User: The target is the XisI protein from a Poribacteria bacterium.

Target sequence: MDRQRVVGRDYPSIIKQILTEYSQIKPANGEFEQEVIFDDTGKHYQLLQIGWIEGKKRVFRPVIHIDIKEDRIWIQYDGIEDGVTRELLAAGIPKDKIVLGFHSPSMRKYTEYAVE

Starting nanobody, numbered sequentially: EVQLVESGGGLVQPGGSLRLSCAASGRTFSIFRMGWFRQAPGQEREFVALINTKLGTTDYSDSAKGRFTISRDNAKNTVYLQMNSLKPEDTGVYFCAARAFLSKDWDYWGQGTQVTVSS

Predicted complex (target, then binder):
Amino acid sequence: MDRQRVVGRDYPSIIKQILTEYSQIKPANGEFEQEVIFDDTGKHYQLLQIGWIEGKKRVFRPVIHIDIKEDRIWIQYDGIEDGVTRELLAAGIPKDKIVLGFHSPSMRKYTEYAVE
Amino acid sequence: EVQLVESGGGLVQPGGSLRLSCAASGRTFSIFRMGWFRQAPGQEREFVALINTKLGTTDYSDSAKGRFTISRDNAKNTVYLQMNSLKPEDTGVYFCAARAFLSKDWDYWGQGTQVTVSS
């Protein structure tokens, strides 16, 4: 999907579009589905993977979880190899608005992203 | 079930160029990354280049950087490896590979195409 970037404003719409795009990528074996959960009131946005491995082992896990807190975008879980930060940057969100929430507070200061 | 078919290999002199192609068919909608690996006789298969099919971002091994370019034709589910300034150490079988979304492994492999760089 080709998306034009609007700088700095509608973070929920940007996040929901990114997660929706990933939810449309079908798994190879067909035993998995991706579901999105969007809570605009609480500013919580999640992509889940749900299914089975070889018809026997239950899969129910987050793929991406993003919160918006005080005008910052918190990546609480990032299960994609390239990192969801690349999607946010490509959408024009500046690095100082992104928090790598999956890092401990002490580790965040060694990144180029916001610490809080 | 995804099938990958490589083409474009051959014999070339040092300093020459080749363009490899890899056509993907079947259930290609699940593919998130495509890439190239190579294997010389008696050595392990090594990473050469990859491309992210959603963002178009690329990554290269140190030996490929600056000389090889991976690209993708989104309309044809085909990736290319443009190899310039070829050296004898580039000789080997080049394999196309694809990785499904959220997979931890390269799930699909072609049968390979031979590249020989020799005088």
């Amino acid at each position: 999907m080709d998306r034009q970037r609007v700088v700095g404003r509608d973070y929920p719409s940007i996040i929901k579009q990114i997660l929706t795009e990933y939810s449309q990528i079908k798994p190879a074996n067909g035993e998995f589905e991706q579901e999105v959960i969007f809570d605009d009131t609480g500013k919580h946005y999640q992509l889940l993977q749900i299914g089975w491995i070889e018809g026997k082992k239950r899969v129910f896990r987050p793929v991406i979880h993003i919160d918006i807190k005080e005008d910052r975008i918190w990546i609480q879980y990032d299960g994609i190899e390239d990192g969801v930060t690349r999607e946010l940057l490509a959408a024009g969100i500046p690095k100082d608005k992104i928090v790598l929430g999956f890092h401990s507070p002490s580790m965040r200061k060694y990144t180029e992203y916001a610490v809080e | 079930e995804v099938q990958l078919v490589e083409s474009g290999g051959g014999l070339v002199q040092p300093g020459g160029s080749l363009r490899l192609s890899c056509a993907a068919s079947g259930r290609t909608f699940s593919i998130f990354r495509m890439g190239w690996f190579r294997q010389a006789p008696g050595q392990e298969r090594e990473f050469v280049a990859l491309i992210n099919t959603k963002l178009g971002t690329t990554d290269y091994s140190d030996s490929a950087k600056g000389r090889f370019t991976i690209s993708r034709d989104n309309a044809k589910n085909t990736v290319y490896l443009q190899m310039n300034s070829l050296k004898p150490e580039d000789t080997g079988v080049y394999f196309c590979a694809a990785r499904a979304f959220l997979s931890k492994d390269w799930d699909y492999w072609g049968q390979g195409t031979q590249v020989t760089v020799s005088s």

Every structure here is a model, so each effect on binding is a prediction, not a measurement.

What happens in the first trial, with R27D and S30M in the binder's CDR1?

Model: The pair is predicted to diminish binding. Binder R27 grazes target P27, A28 and G30, and S30 rests on target A28. The variant has no reliable placement, so neither the charge reversal nor the longer side chain can be singled out. The parent sequence stays.

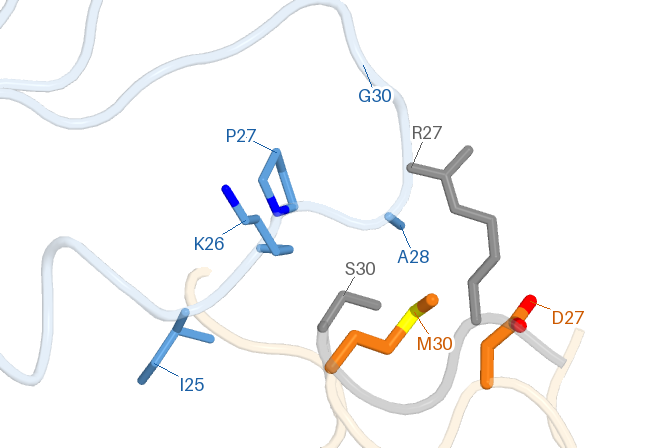
R27D and S30M near target K26, P27 and A28, with old side chains gray, new ones orange and target residues blue, as in all close-ups. Dashes in these pictures mark polar contacts in a single prediction; only those that persist from model to model count as bonds in the text.

User: What about K54R in CDR2?

Model: It is predicted to boost binding. Arginine keeps lysine's salt bridges to target E21 and E87 and its contact with Y22, while binder L55 gains contact with target R86. Arginine's broader charged group may suit the two glutamates better. K54R joins the parent sequence.

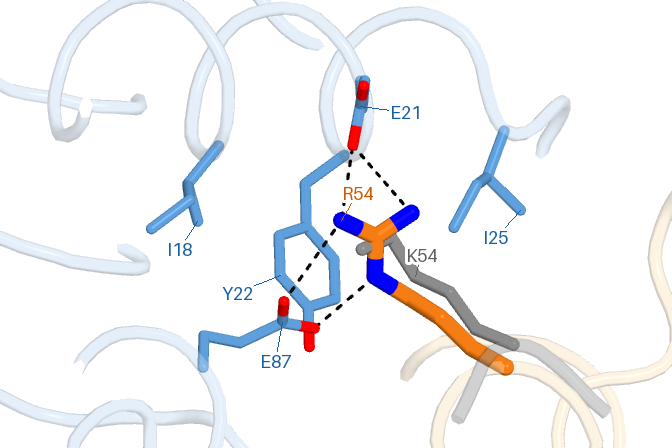
K54R with target E21, Y22 and E87.

User: And R33Y in CDR1 with L102M in CDR3?

Model: Together they are predicted to be very harmful, and both are dropped. Binder R33 forms salt bridges with target E81 and D82, and L102 lies against target V63. Tyrosine cannot supply that charge, but with two replacements and no dependable pose, the cause is uncertain.

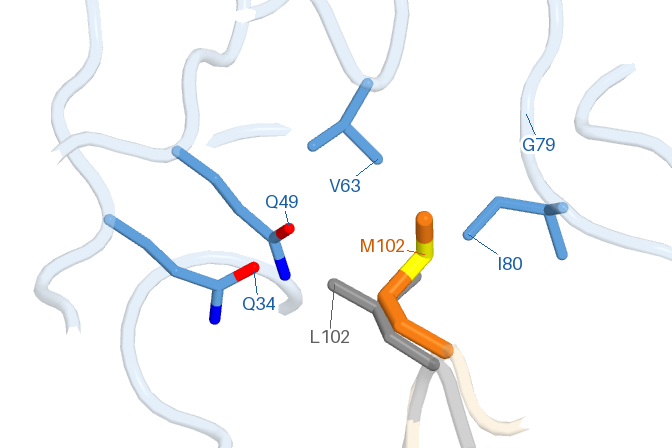
L102M near target Q49, V63 and I80.

User: How does S30W fare?

Model: It is predicted to diminish binding sharply and is discarded. In the parent sequence, S30 only brushes target I25 and K26. The variant cannot be placed with confidence; perhaps tryptophan is too bulky for this spot.

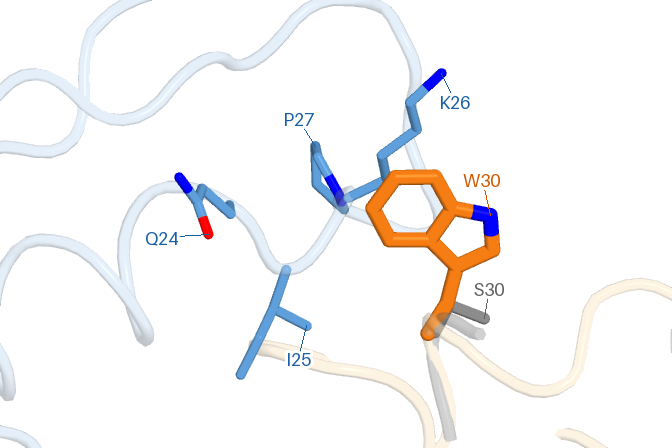
S30W laid onto the earlier design's pose, near target I25 and K26.

User: What does L102P do?

Model: Proline is predicted to be very harmful, so leucine stays. Binder L102 contacts the hydrophobic V63 on a target strand. Proline is shorter and constrains the backbone, so it may lose that contact or distort CDR3, though no trustworthy pose shows which.

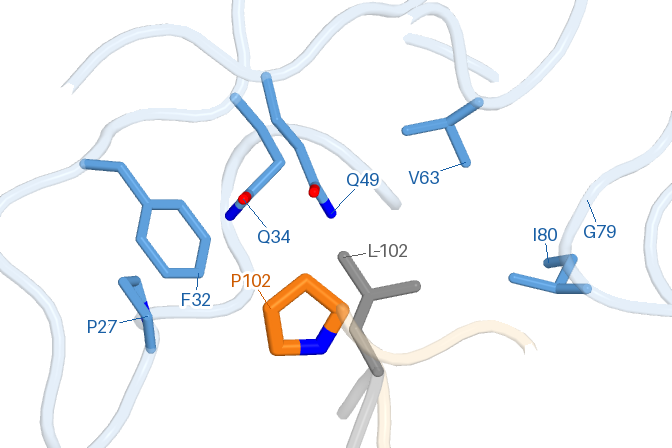
L102P near target Q49, V63 and I80.

User: And F29Y in CDR1 with L102Y?

Model: This pair is predicted to diminish binding greatly and is not kept. Binder F29 leans on target K26, and L102 on target V63. The tyrosines add polarity and bulk, but the complex is too uncertain to attribute the loss to either.

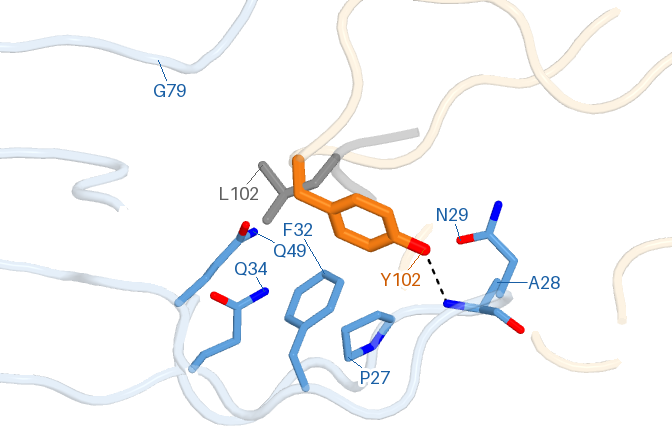
L102Y near target Q34, Q49 and G79.

User: What about F29S with A100L in CDR3?

Model: These replacements are predicted to boost binding greatly. Where F29 leans on target K26, S29 makes a backbone-to-backbone hydrogen bond with it. L100 settles against target A28, which alanine only skims.

The binder shifts: its S30 bonds to the target K26 backbone, its N52 switches from target D82 to E87, and its R33 leaves target E81 and nears the like-charged R86. Removing the ring may let CDR1 meet the target loop's backbone, but neither replacement is isolated. Both enter the parent sequence.

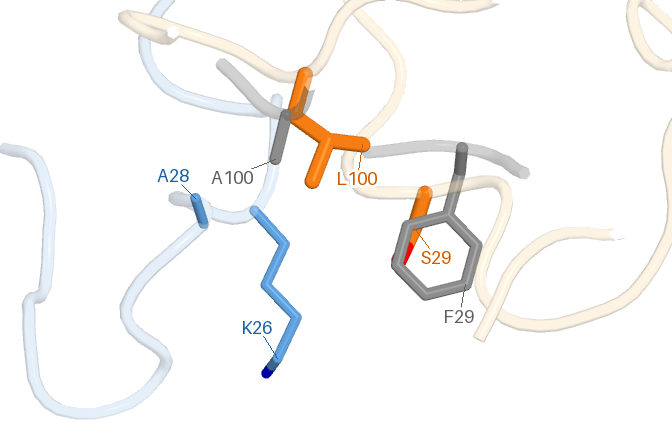
F29S and A100L with target K26 and A28.

User: What if S29K follows?

Model: It is predicted to be harmless, with no clear gain, so serine stays. The bond to target K26 survives, as it uses only backbone atoms. Binder R27 gains a hydrogen bond to the target A28 backbone and R33 a salt bridge to target E87, without evident benefit.

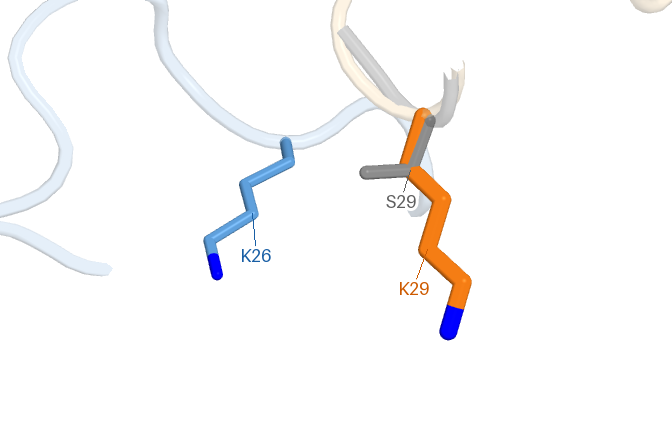
S29K beside target K26.

User: And S30G?

Model: Glycine is predicted to be harmful. Binder S30 hydrogen-bonds to the target K26 backbone, whereas G30 makes only faint contact with I25 and K26. The binder shifts, its S29 also loses K26, and its R33 and N52 return to target E81 and D82. The serine hydroxyl probably helps hold the newer pose, and the parent sequence retains it.

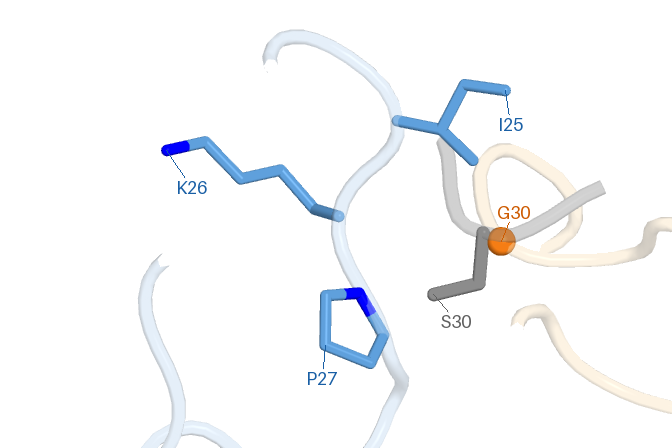
S30G near target I25, K26 and P27.

User: How do N52T in CDR2 and D105G in CDR3 fare?

Model: The pair is predicted to be helpful and is carried forward. T52 keeps asparagine's hydrogen bond to target E87, and binder position 105 has no steady target contact before or after. Binder R54 gains packing against target E21, while L55 loses it with target Y22 and T57 with target E87. These small changes do not explain the gain or assign it to either replacement.

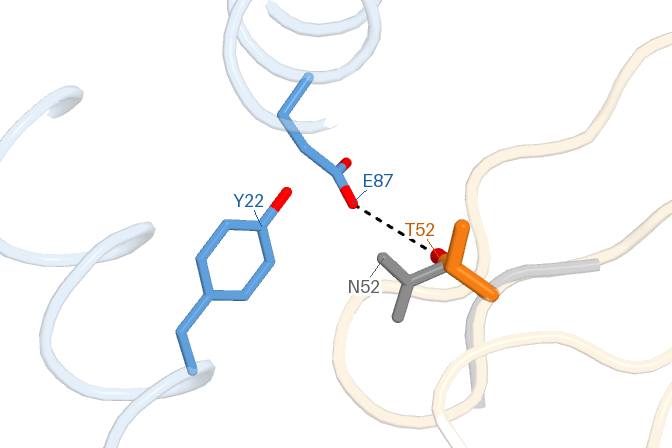
N52T with target Y22 and E87.

User: What about L55E in CDR2?

Model: It is predicted to diminish binding severely and is rejected. Binder L55 nestles against target I18, E21 and E87. Glutamate instead lies by R86 and A90, close to the negative E87. Binder R54 gains a salt bridge to E87, but the hydrogen bonds from S29 to target K26 and T57 to target E87 disappear. Charge repulsion and lost hydrophobic contact are the likely causes.

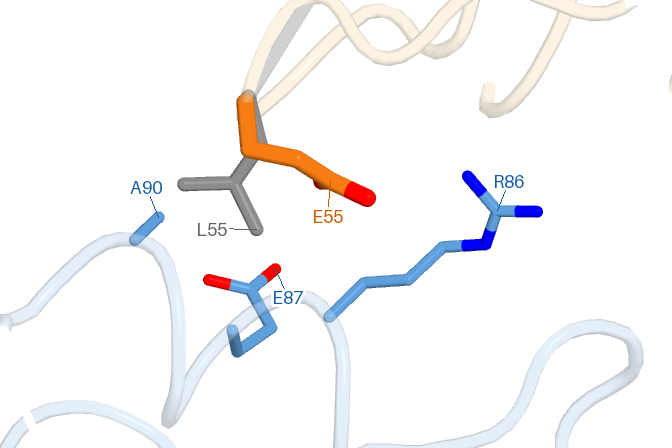
L55E with target R86, E87 and A90, the old binder laid onto the new pose.

User: And F101L in CDR3?

Model: This replacement is predicted to leave binding about the same. Binder F101 touches target Y22, I25, Q34 and I80. Leucine keeps only the two isoleucines, which suggests that those hydrophobic contacts matter more than the ring. The parent sequence keeps phenylalanine.

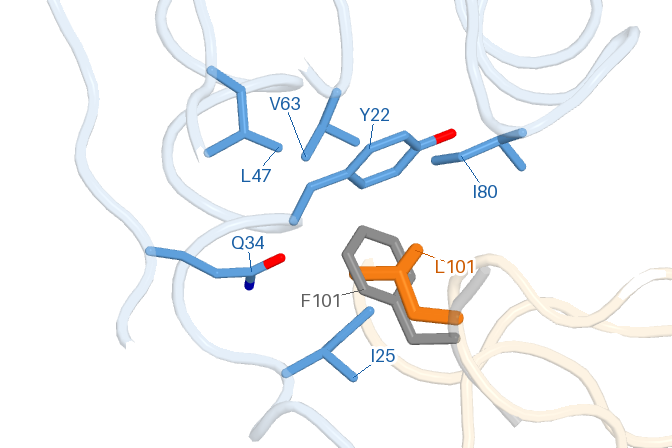
F101L among target Y22, I25, Q34 and I80.

User: What does F32L in CDR1 do?

Model: It is predicted to be harmless but no improvement, and is not adopted. Binder F32 contacts target Y22 and I80. Leucine keeps Y22, and binder L50 gains contact with target R86. A smaller hydrophobic side chain seems sufficient here.

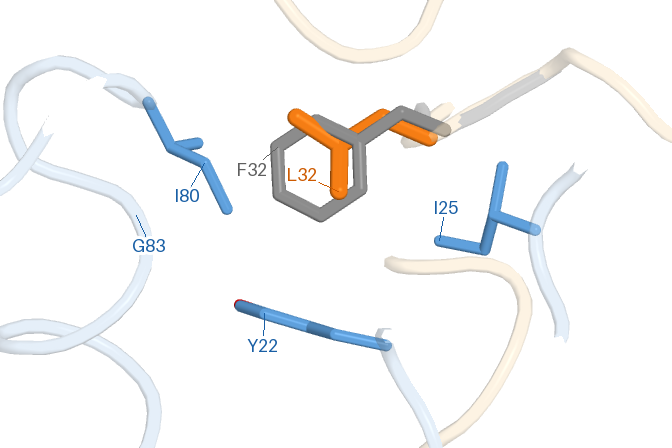
F32L near target Y22 and I80.

User: And T57G in CDR2 together with F101L?

Model: The combination is predicted to diminish binding and is set aside. Binder T57 sits against target R86 and A90 and hydrogen-bonds to E87, while glycine holds no steady contact. L101 again keeps target I25 and I80. Since F101L alone changes little, losing the threonine is the likely cause.

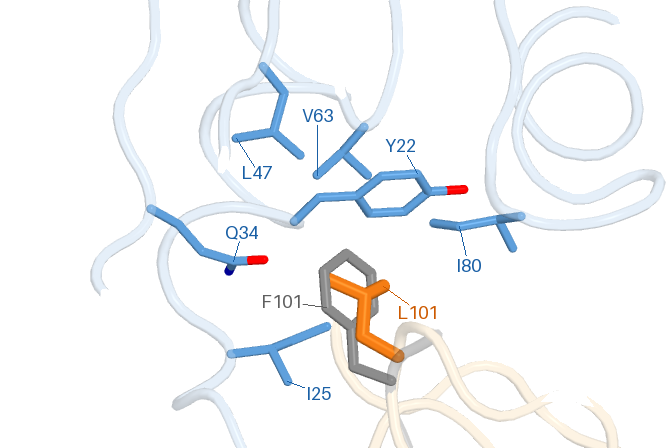
F101L from this pair, with target Y22, I25 and I80.

User: What about F32Q with L50R in CDR2?

Model: They are predicted to be harmful, so the parent sequence stands. Q32 only grazes target Y22 and I25, giving up phenylalanine's packing against Y22 and I80. R50 loses leucine's light contact with target R86. The pose shifts, breaking the bond between binder S29 and target K26. A polar group on a hydrophobic patch, or a positive charge near R86, could be responsible.

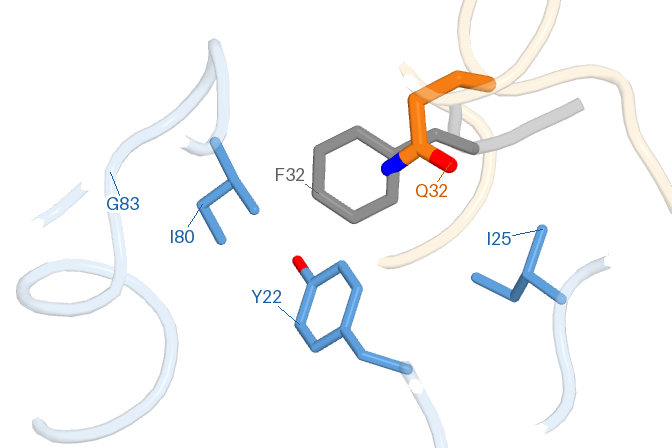
F32Q near target Y22, I25 and I80.

User: How about S29G with R54I?

Model: Binding is predicted to diminish, and neither is kept. G29 preserves the backbone bond to target K26. I54 still touches target E21 and I25 but loses arginine's contact with Q24 and its salt bridge to E21. The missing charge is the likelier cause, although a more flexible CDR1 could contribute.

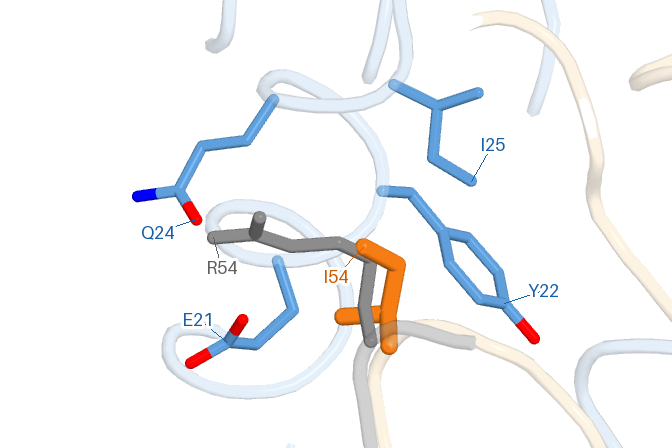
R54I with target E21, Q24 and I25.

User: And S29D with F101Y?

Model: The pair is predicted to be harmless, without a clear advantage, and is not carried forward. D29 keeps the backbone bond to target K26 and also rests against it. Y101 retains target I25, Q34 and I80 and adds a hydrogen bond to Q34, but loses Y22. Binder K104 gains a salt bridge to target E81, while L102 loses target V63. The gains and losses may cancel.

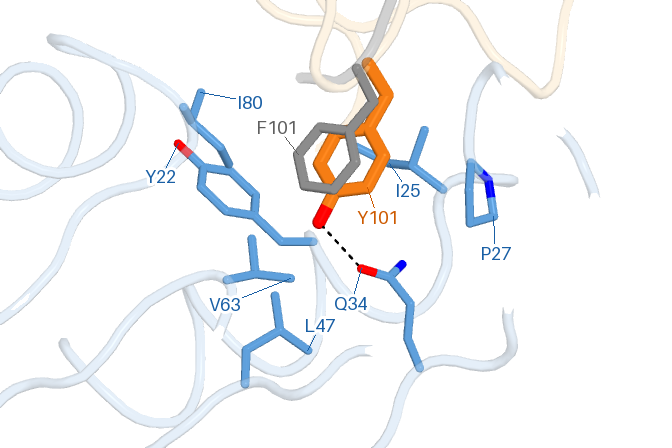
F101Y among target Y22, I25, Q34 and I80.

User: Which design is best overall?

Model: The one carrying F29S, N52T, K54R, A100L and D105G. It is predicted to bind far better than the start, with moderate confidence in the modeled interface.

Final sequence: EVQLVESGGGLVQPGGSLRLSCAASGRTSSIFRMGWFRQAPGQEREFVALITTRLGTTDYSDSAKGRFTISRDNAKNTVYLQMNSLKPEDTGVYFCAARLFLSKGWDYWGQGTQVTVSS

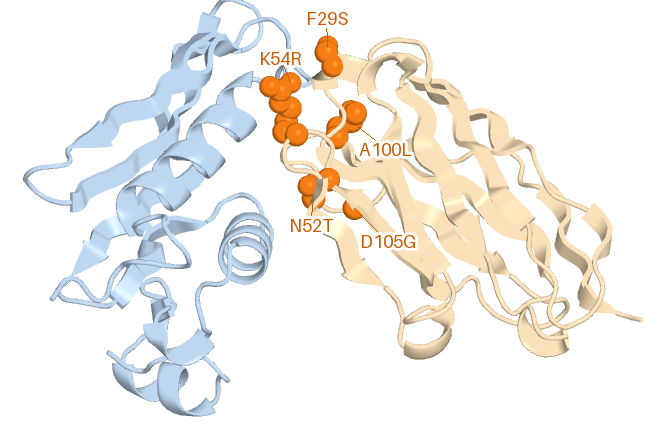
The final complex, with the target pale blue, the binder pale orange and side chains that differ from the start as orange spheres.

User: What does this target want from a binder?

Model: The predictions favor a CDR1 that hydrogen-bonds to the target backbone at K26 and A28. Binder position 30 does best with serine, while position 29 bonds through its backbone and tolerates serine, lysine or aspartate.

Along the target's helices, they favor arginine at binder 54 for target E21, leucine at 55 against I18, and threonines at 52 and 57 bonding to E87. Binder R33 and D59 add salt bridges to target D82 and R86, respectively.

For the patch formed by target Y22, I25, V63 and I80, they favor hydrophobic binder side chains: phenylalanine or leucine at 32 and 101, and leucine at 102.

They disfavor tryptophan or glycine at binder 30, glutamate at 55 and proline at 102. Less certainly, because the evidence comes from paired replacements, they argue against making 32 polar, removing the charge at 54 or losing the side chain at 57.